# Varying a nanobody against a Streptomyces monooxygenase

The target was an antibiotic biosynthesis monooxygenase from Streptomyces, possibly a single domain of that protein, and the binder was a 115-residue nanobody (VHH).

Target sequence: MHAVIGVWSMDESRHEEQMRTLRGRIVPEVSALPGLAAAYCAHDPETGKYHTTVVFADESSAAGFKQYLEGQSQAAAQAGVTADTLALAEVVAATAPEGEQQS

Starting nanobody: EVQLVESGGGLVQAGESLRLSCAASGSIVEFLAVGWYRQPPGKQREGVAAILTSGPPFYAESVKGRFAISKANAKNTVYLQMNSLRPEDTAVYYCKVSRGVGEYWGQGTQVTVSS

A model of the two together, with the target as the first chain:
Amino acid sequence: MHAVIGVWSMDESRHEEQMRTLRGRIVPEVSALPGLAAAYCAHDPETGKYHTTVVFADESSAAGFKQYLEGQSQAAAQAGVTADTLALAEVVAATAPEGEQQS
Amino acid sequence: EVQLVESGGGLVQAGESLRLSCAASGSIVEFLAVGWYRQPPGKQREGVAAILTSGPPFYAESVKGRFAISKANAKNTVYLQMNSLRPEDTAVYYCKVSRGVGEYWGQGTQVTVSS
Repeated sequence: MHAVIGVWSMDESRHEEQMRTLRGRIVPEVSALPGLAAAYCAHDPETGKYHTTVVFADESSAAGFKQYLEGQSQAAAQAGVTADTLALAEVVAATAPEGEQQS
Repeated sequence: EVQLVESGGGLVQAGESLRLSCAASGSIVEFLAVGWYRQPPGKQREGVAAILTSGPPFYAESVKGRFAISKANAKNTVYLQMNSLRPEDTAVYYCKVSRGVGEYWGQGTQVTVSS
């Protein structure tokens, strides 16, 4: 599995518009992506930044999504959203069922 | 109030092609995302192909290079061209469109690929 991990800065004066876009367009679009395993968008109230983790079954799906996001950077900036970081990462560990984490 | 009607399914031999259609009661260009899903026998529904608001189409790895999603705005229709079909492509195929917070699904069309 591979993930696209992002840290995003948002213009807080446009928060409601951005949340409407997130829930009304982005979540449905990401939900339609082939190979999607899980996706989370979390708000850090201490920094005001958003953190995204979008997990795919294979590297090529994750890489394609990262390229898609990079292609959206100008449109996102016009909506007051910029990527501080955007990384393609391999999932190397996950929470295991009870009793399976042995060292 | 969006209604979706899939068509074009059927029984074909391995290696043949089919073209699925999904006709919508409204303009497809007003939708934020359009996609095709399939449910193989005894398995969960899985994503096959999608078109987002911009950028290239997305495909499941198992269908890349064989399937092509497209839309015809003037006909309010989404297509899935399925080439080089394999028995593993046997499934009920569903179209989905998203409009704002609403999601709309078709009833499904059966595709059966025999060896």

The site on the target was mostly helical. One stretch supplied Gly24, Arg25, Pro28, Glu29, Ser31 and Ala32, followed by the loop residues Leu33 and Pro34, and another supplied Ser60, Ser61, Phe65 and Tyr68. The starting nanobody met this surface with CDR1, CDR2 and the framework residues Tyr37 and Glu61. Residues are numbered sequentially along each chain, without an antibody numbering scheme.

All structures and effects described here were computed, and none was confirmed by experiment. Each variant was built from, and compared with, the best design up to that point, called the current lead.

## 1. F58I

The nanobody's Phe58, in CDR2, rested against target Leu33, Pro34 and Tyr68. With isoleucine in its place, the variant ranked lower and yielded no reliable model of the complex. Isoleucine is also hydrophobic, but its shorter, branched side chain probably could not cover this patch as a flat ring did.

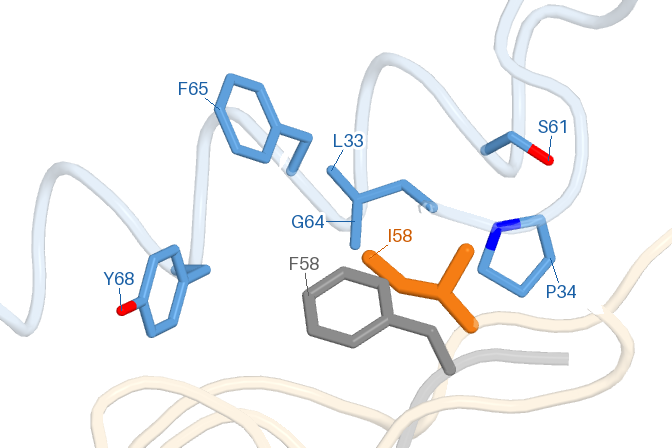
F58I beside target Leu33, Pro34, Phe65 and Tyr68, with the old side chain in gray, the new one in orange and target residues in blue. These views use one predicted model apiece and draw its polar contacts as dashes; the discussion ignores those that don't recur across predictions.

## 2. S54T + F58I + Y59I

This variant combined F58I with other CDR2 mutations at Ser54, which hydrogen-bonded to target Gln72, and Tyr59, which grazed target Pro34. Together they were predicted to diminish binding, and the nanobody's placement was uncertain. F58I had done as much alone, so little could be learned about its partners.

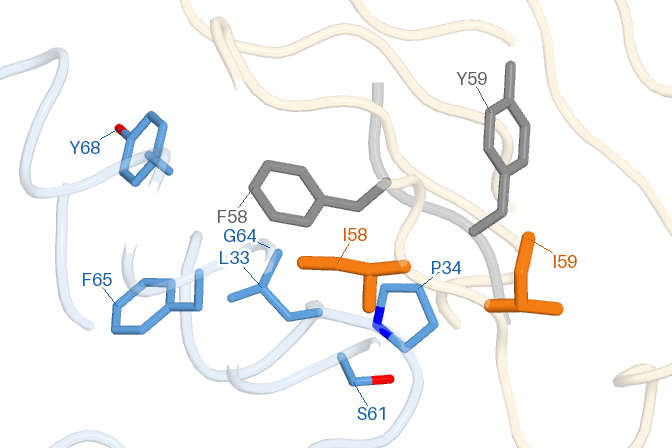
F58I and Y59I near target Leu33, Pro34, Ser61 and Tyr68.

## 3. G100P

Gly100, in CDR3, made only glancing contact with target Gly24 and Pro28. Proline there was expected to enhance affinity, and the variant became the current lead.

The contact remained light, and the nanobody's Tyr37 lost its hydrogen bond to the backbone of target Ser31, so the contacts did not explain the gain. Proline restricts a backbone that glycine leaves flexible, and it may have steadied the loop.

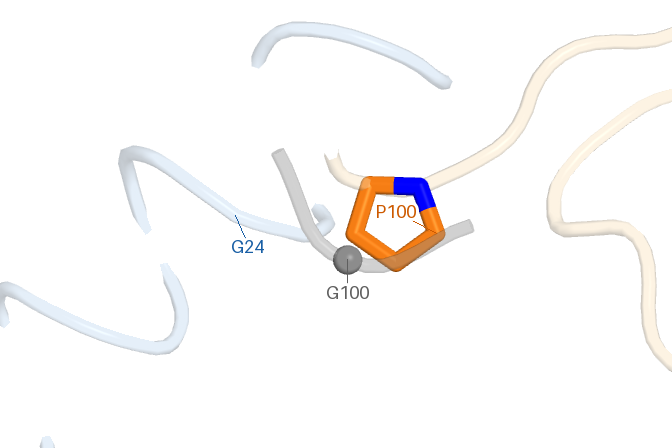
G100P next to target Gly24.

## 4. L32F + F58L + R99Q

In CDR1, Leu32 lay against target Arg25 and Pro28. The nanobody's Phe58 covered target Leu33, Pro34, Phe65 and Tyr68, while Arg99 in CDR3 brushed target Pro28. Mutating all three gave a variant that ranked far lower, with no dependable binding pose. Losing the ring at position 58 was a plausible cause, although the mutations could not be separated.

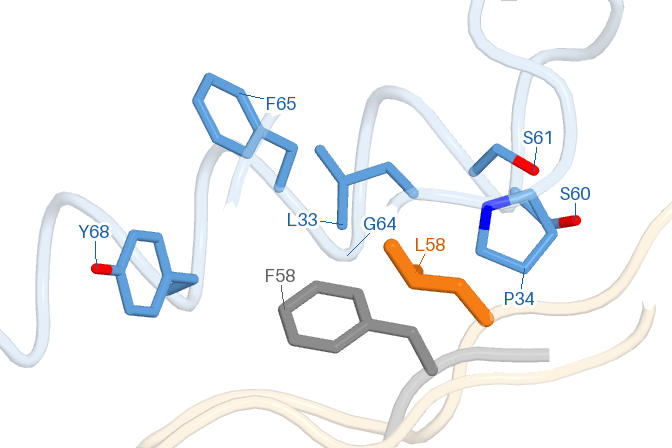
F58L among target Leu33, Pro34, Phe65 and Tyr68.

## 5. L52F

Leu52, in CDR2, sat against target Glu29, Leu33 and Tyr68. Phenylalanine was predicted to diminish binding sharply, and the complex could not be modelled with confidence. The larger, stiffer side chain may have been hard to accommodate with the surrounding nanobody residues as they then stood.

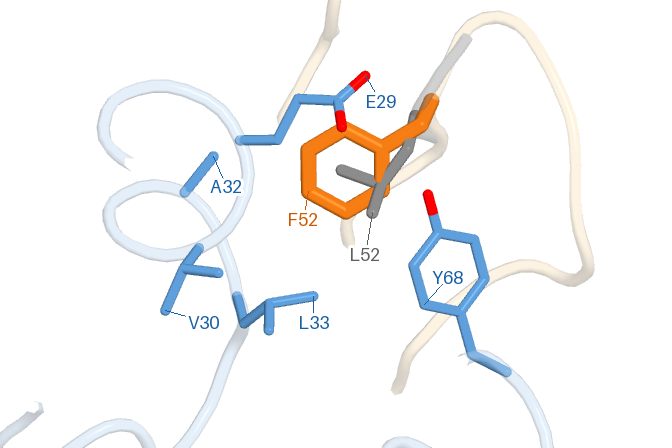
L52F laid onto the earlier design's pose, near target Glu29, Leu33 and Tyr68.

## 6. L32Q + T53N + Y59W

The nanobody's Leu32 touched target Arg25 and Pro28, its Thr53 hydrogen-bonded to target Glu29, and its Tyr59 skimmed target Pro34 and Ser61. The triple variant ranked lower.

Gln32 kept only the contact with target Arg25, Asn53 made no consistent contact, and Trp59 stayed peripheral. Elsewhere, the nanobody's Tyr37 regained its bond to the target Ser31 backbone and its Ser98 settled against target Pro28. The losses at positions 32 and 53 may have outweighed these gains, but neither was tested alone.

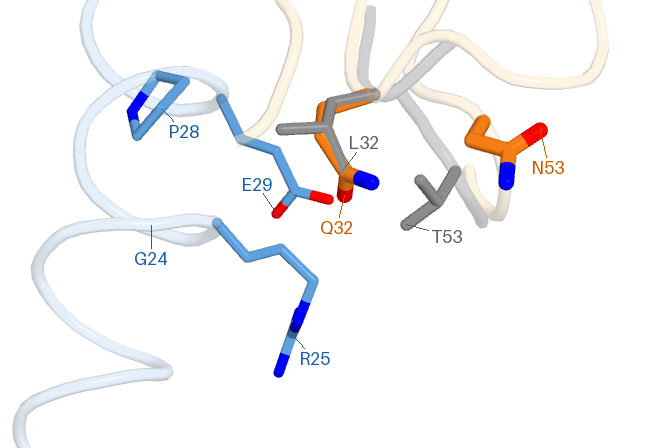
L32Q and T53N facing target Arg25, Pro28 and Glu29.

## 7. P56A

Pro56, in CDR2, had no lasting contact with the target. Its mutation to alanine was predicted to boost binding and was carried forward.

Ala56 now lay against target Tyr68. Removing the proline may have let the loop relax enough to bring a methyl group onto that ring. The gain came even though the nanobody's Tyr37 lost a hydrogen bond to the target Ala32 backbone and its Ser54 lost the bond to target Gln72.

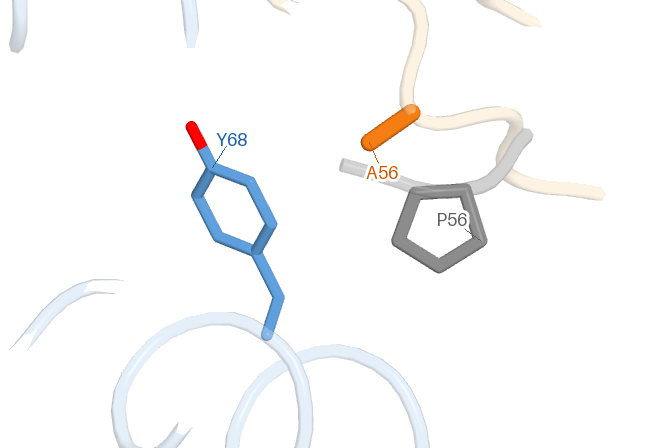
P56A beside target Tyr68.

## 8. S98R

Ser98, in CDR3, leaned on target Pro28. Arginine left the ranking essentially unchanged, so the current lead stayed. Arg98 kept that contact, but its charge found no partner, and the nanobody's Thr53 lost a hydrogen bond to target Glu29. The position apparently had room for a long side chain without rewarding length itself.

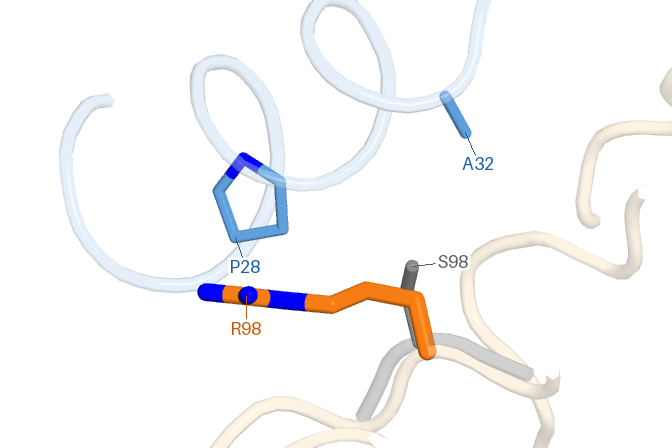
S98R near target Pro28 and Ala32.

## 9. L52Y + S98A + P100G

The nanobody's Leu52 contacted target Glu29, Leu33 and Tyr68, its Ser98 met target Pro28, and its Pro100 just reached target Gly24. This combination was expected to reduce affinity greatly, and no trustworthy pose emerged. It reversed the helpful G100P and put a ring at position 52, where phenylalanine alone had fared badly. Either could have contributed, as could S98A.

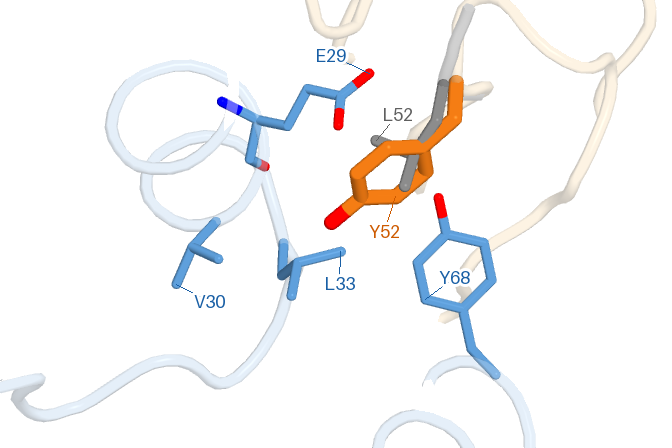
L52Y laid onto the earlier design's pose, beside target Glu29, Leu33 and Tyr68.

## 10. F58V

The nanobody's Phe58 still spanned target Leu33, Pro34 and Tyr68. Valine ranked far lower and left the docking unresolved. Smaller even than isoleucine, it probably left much of the hydrophobic patch uncovered.

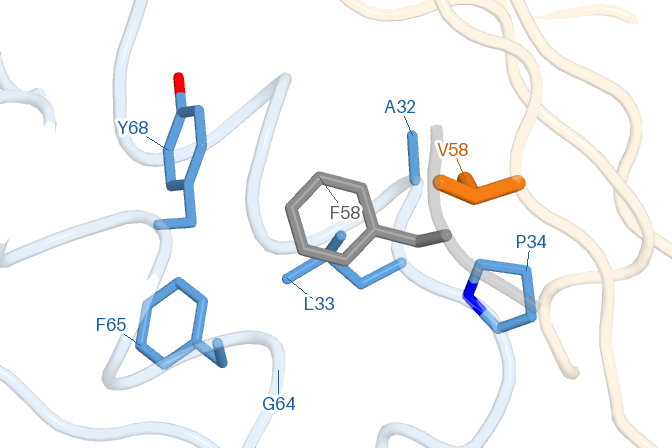
F58V with target Leu33, Pro34, Phe65 and Tyr68.

## 11. S98E

Here the nanobody's Ser98, resting on target Pro28, became glutamate. The mutation was predicted to diminish binding severely.

Glu98 touched both Pro28 and Ala32 of the target, so a wider contact was not enough. Since arginine had been tolerated, negative charge was a likelier problem than size. A carboxylate would be poorly compensated against these nonpolar residues and might be repelled by nearby target Glu29.

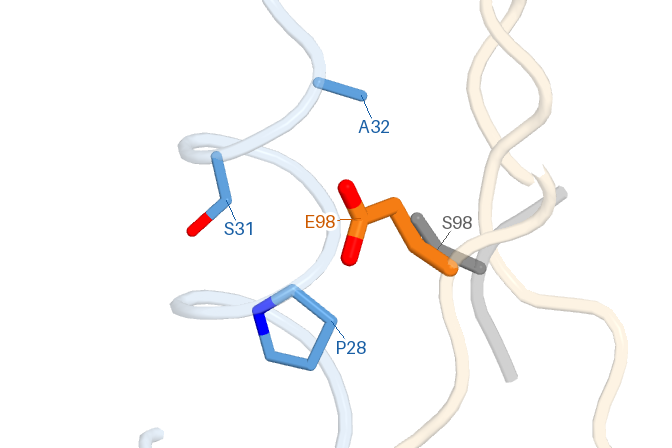
S98E next to target Pro28, Ser31 and Ala32.

## 12. R99F

Arg99, in CDR3, had only a marginal contact with target Pro28. With phenylalanine the variant ranked about level with the current lead and was not kept. Phe99 was equally marginal, suggesting that this side chain lay too far from the target for its chemistry to matter much.

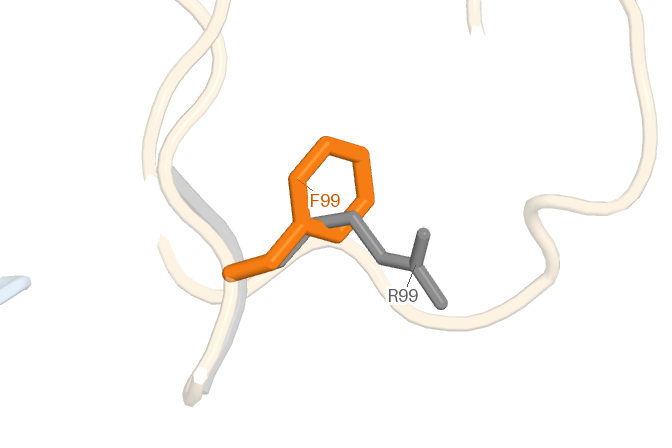
R99F, with no target residue close enough to be drawn.

## 13. S98N

The nanobody's Ser98, which touched target Pro28 without hydrogen-bonding to it, was changed to asparagine. This variant ranked higher and took over as the current lead.

Asn98 formed hydrogen bonds to the backbone of target Pro28 and to target Ser31. Its neutral amide can both donate and accept hydrogen bonds, and it seemed to have the right reach for these groups, without the charge of glutamate or the length of arginine.

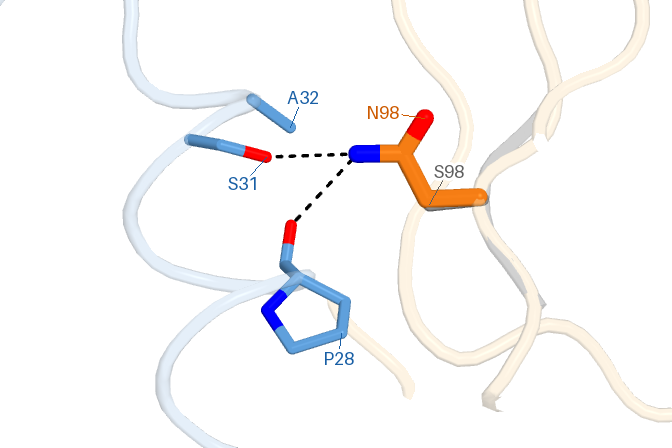
S98N alongside target Pro28, Ser31 and Ala32.

## 14. F58M

Methionine replaced the nanobody's Phe58 over target Leu33, Pro34 and Tyr68. A large reduction in affinity was expected.

Met58 nevertheless kept those contacts and added target Phe65. The nanobody's Thr53 also gained a backbone hydrogen bond to target Glu29, and its Glu61 came against target Ser60. The contacts therefore did not account for the result, though a flexible chain may fill this space less snugly than a rigid ring.

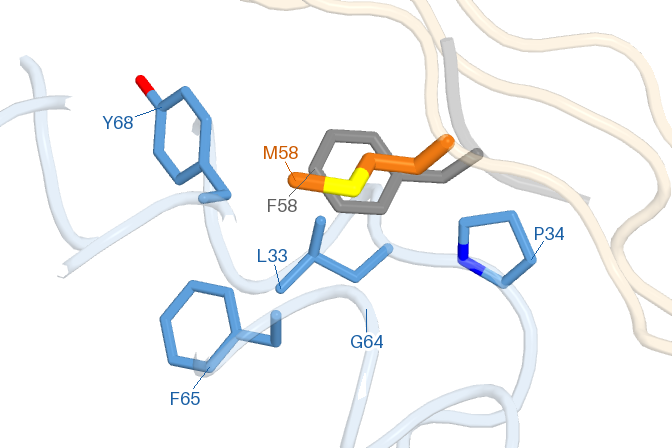
F58M amid target Leu33, Pro34, Phe65 and Tyr68.

## 15. F58Y

This mutation added a hydroxyl to the nanobody's Phe58 ring, which lay on target Leu33, Pro34 and Tyr68. The variant ranked far lower.

Tyr58 held on to target Leu33 and Pro34, but both it and the nanobody's Ala56 lost touch with target Tyr68. The hydroxyl may have been too bulky or too polar for the patch, shifting CDR2. An aromatic ring alone was evidently insufficient.

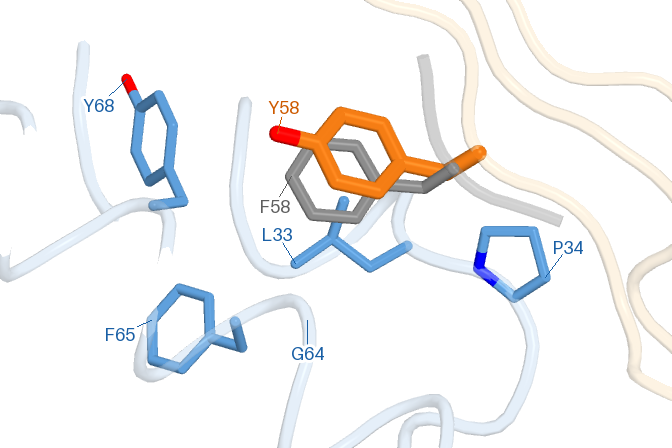
F58Y by target Leu33, Pro34, Phe65 and Tyr68.

## 16. A33M

The nanobody's Ala33, in CDR1, lightly touched target Pro28, Glu29 and Ala32. Methionine was predicted to diminish binding greatly, and the complex had no well-defined arrangement. The alanine probably faced the helix across a gap too narrow for a long side chain.

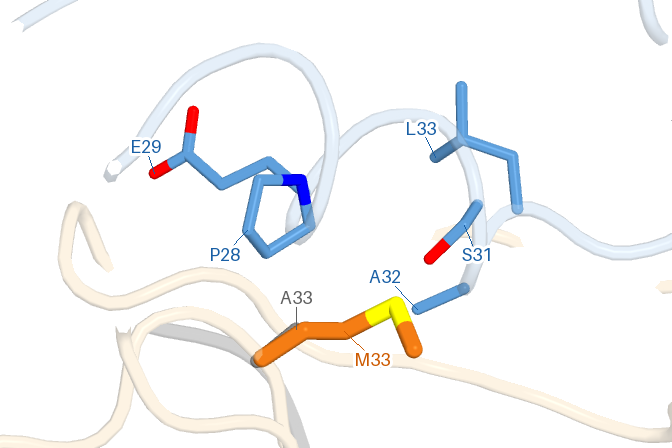
A33M laid onto the earlier design's pose, facing target Pro28, Glu29 and Ala32.

## 17. L32A + L52F + P57K

The nanobody's Leu32 lay against target Arg25 and Pro28, its Leu52 against target Glu29 and Tyr68, and its Pro57, in CDR2, made no regular contact. The combination was expected to enhance affinity and became the current lead.

The nanobody's Ala32 preserved the leucine's contacts, Phe52 reached target Leu33 as well as Glu29 and Tyr68, and Lys57 stayed clear of the target. L52F alone had ranked far lower in variant 5, so its effect appeared to depend on context. A smaller residue at position 32 or the loss of Pro57 may have made room for the ring, but P56A and S98N had also been added since then. No single mutation could be credited.

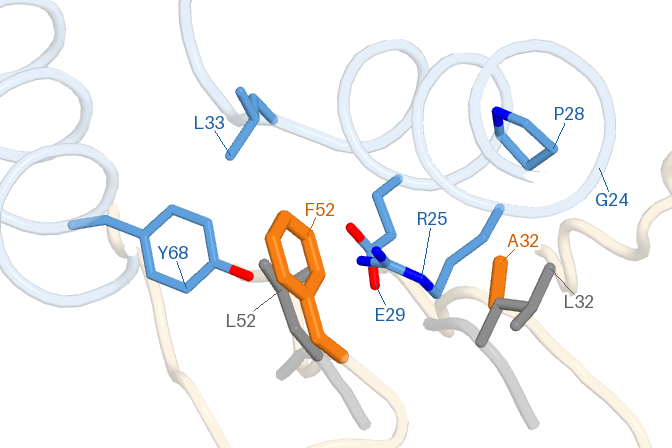
L32A and L52F with target Arg25, Pro28, Glu29, Leu33 and Tyr68.

## 18. E30N

Glu30, in CDR1, had no persistent contact with the target. Asparagine made no appreciable difference to predicted binding and was not retained. Asn30 did not engage the target either, which probably explained why removing the charge mattered so little.

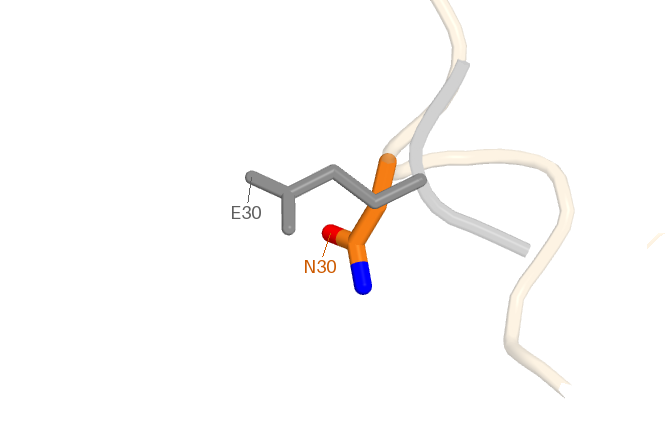
E30N, with no target residue near enough to be shown.

## 19. A32Q + F52D + Y59N

The nanobody's Ala32 contacted target Arg25 and Pro28, its Phe52 contacted target Glu29, Leu33 and Tyr68, and its Tyr59 grazed target Pro34 and Ser61. With polar residues at all three positions, the variant ranked far lower and could not be placed reliably. Asp52 would remove a hydrophobic contact and bring negative charge close to target Glu29, making it a likely contributor, though it was not tested alone.

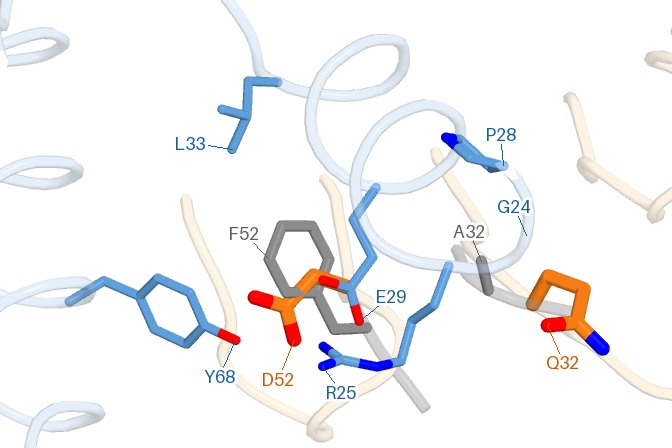
F52D and A32Q laid onto the earlier design's pose, near target Arg25, Pro28, Glu29, Leu33 and Tyr68.

## The resulting design

Variant 17 was the best design overall. It carried L32A + L52F + P56A + P57K + S98N + G100P, ranked far higher than the starting nanobody and had a confidently predicted interface.

Final nanobody: EVQLVESGGGLVQAGESLRLSCAASGSIVEFAAVGWYRQPPGKQREGVAAIFTSGAKFYAESVKGRFAISKANAKNTVYLQMNSLRPEDTAVYYCKVNRPVGEYWGQGTQVTVSS

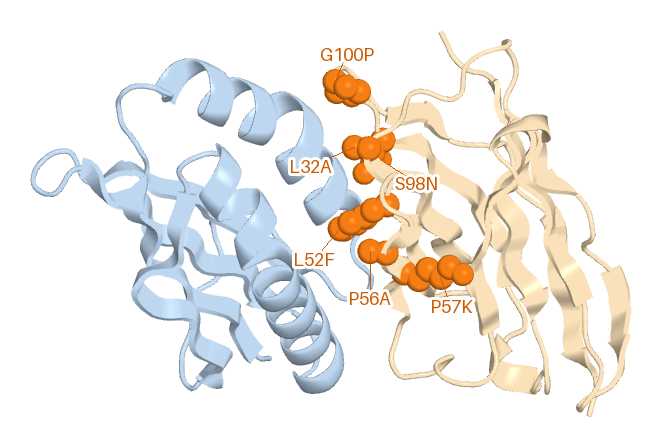
The whole final complex, with the target in pale blue, the nanobody in pale orange and side chains that differ from the start as orange spheres.

## What this target wants from a binder

The predictions favored hydrophobic CDR2 residues over target Leu33, Pro34 and Tyr68. Binder position 58 needed phenylalanine, since isoleucine, valine, methionine and tyrosine all ranked lower. Ala56 added contact with target Tyr68, and the binder's Ala50 lay on target Ala32 and Pro34. Position 52 suited a hydrophobic side chain: leucine served in the earlier leads, while phenylalanine was favored only in the later background, together with L32A + P57K.

Along the helix from target Gly24 to Ala32, the predictions favored compact side chains. The binder's Asn98 hydrogen-bonded to the target Pro28 backbone, its Pro100 ended up against target Gly24, and alanine was enough at binder position 32 to meet target Arg25 and Pro28. On the other side of the site, framework Glu61 hydrogen-bonded to target Ser60, though it was never varied.

The predictions argued against replacing Phe58, a long side chain at binder position 33, negative charge at position 98 and, less certainly, negative charge at position 52. Binder positions 30 and 99 were indifferent to the mutations tried. Overall, a close fit appeared to matter more than additional contacts.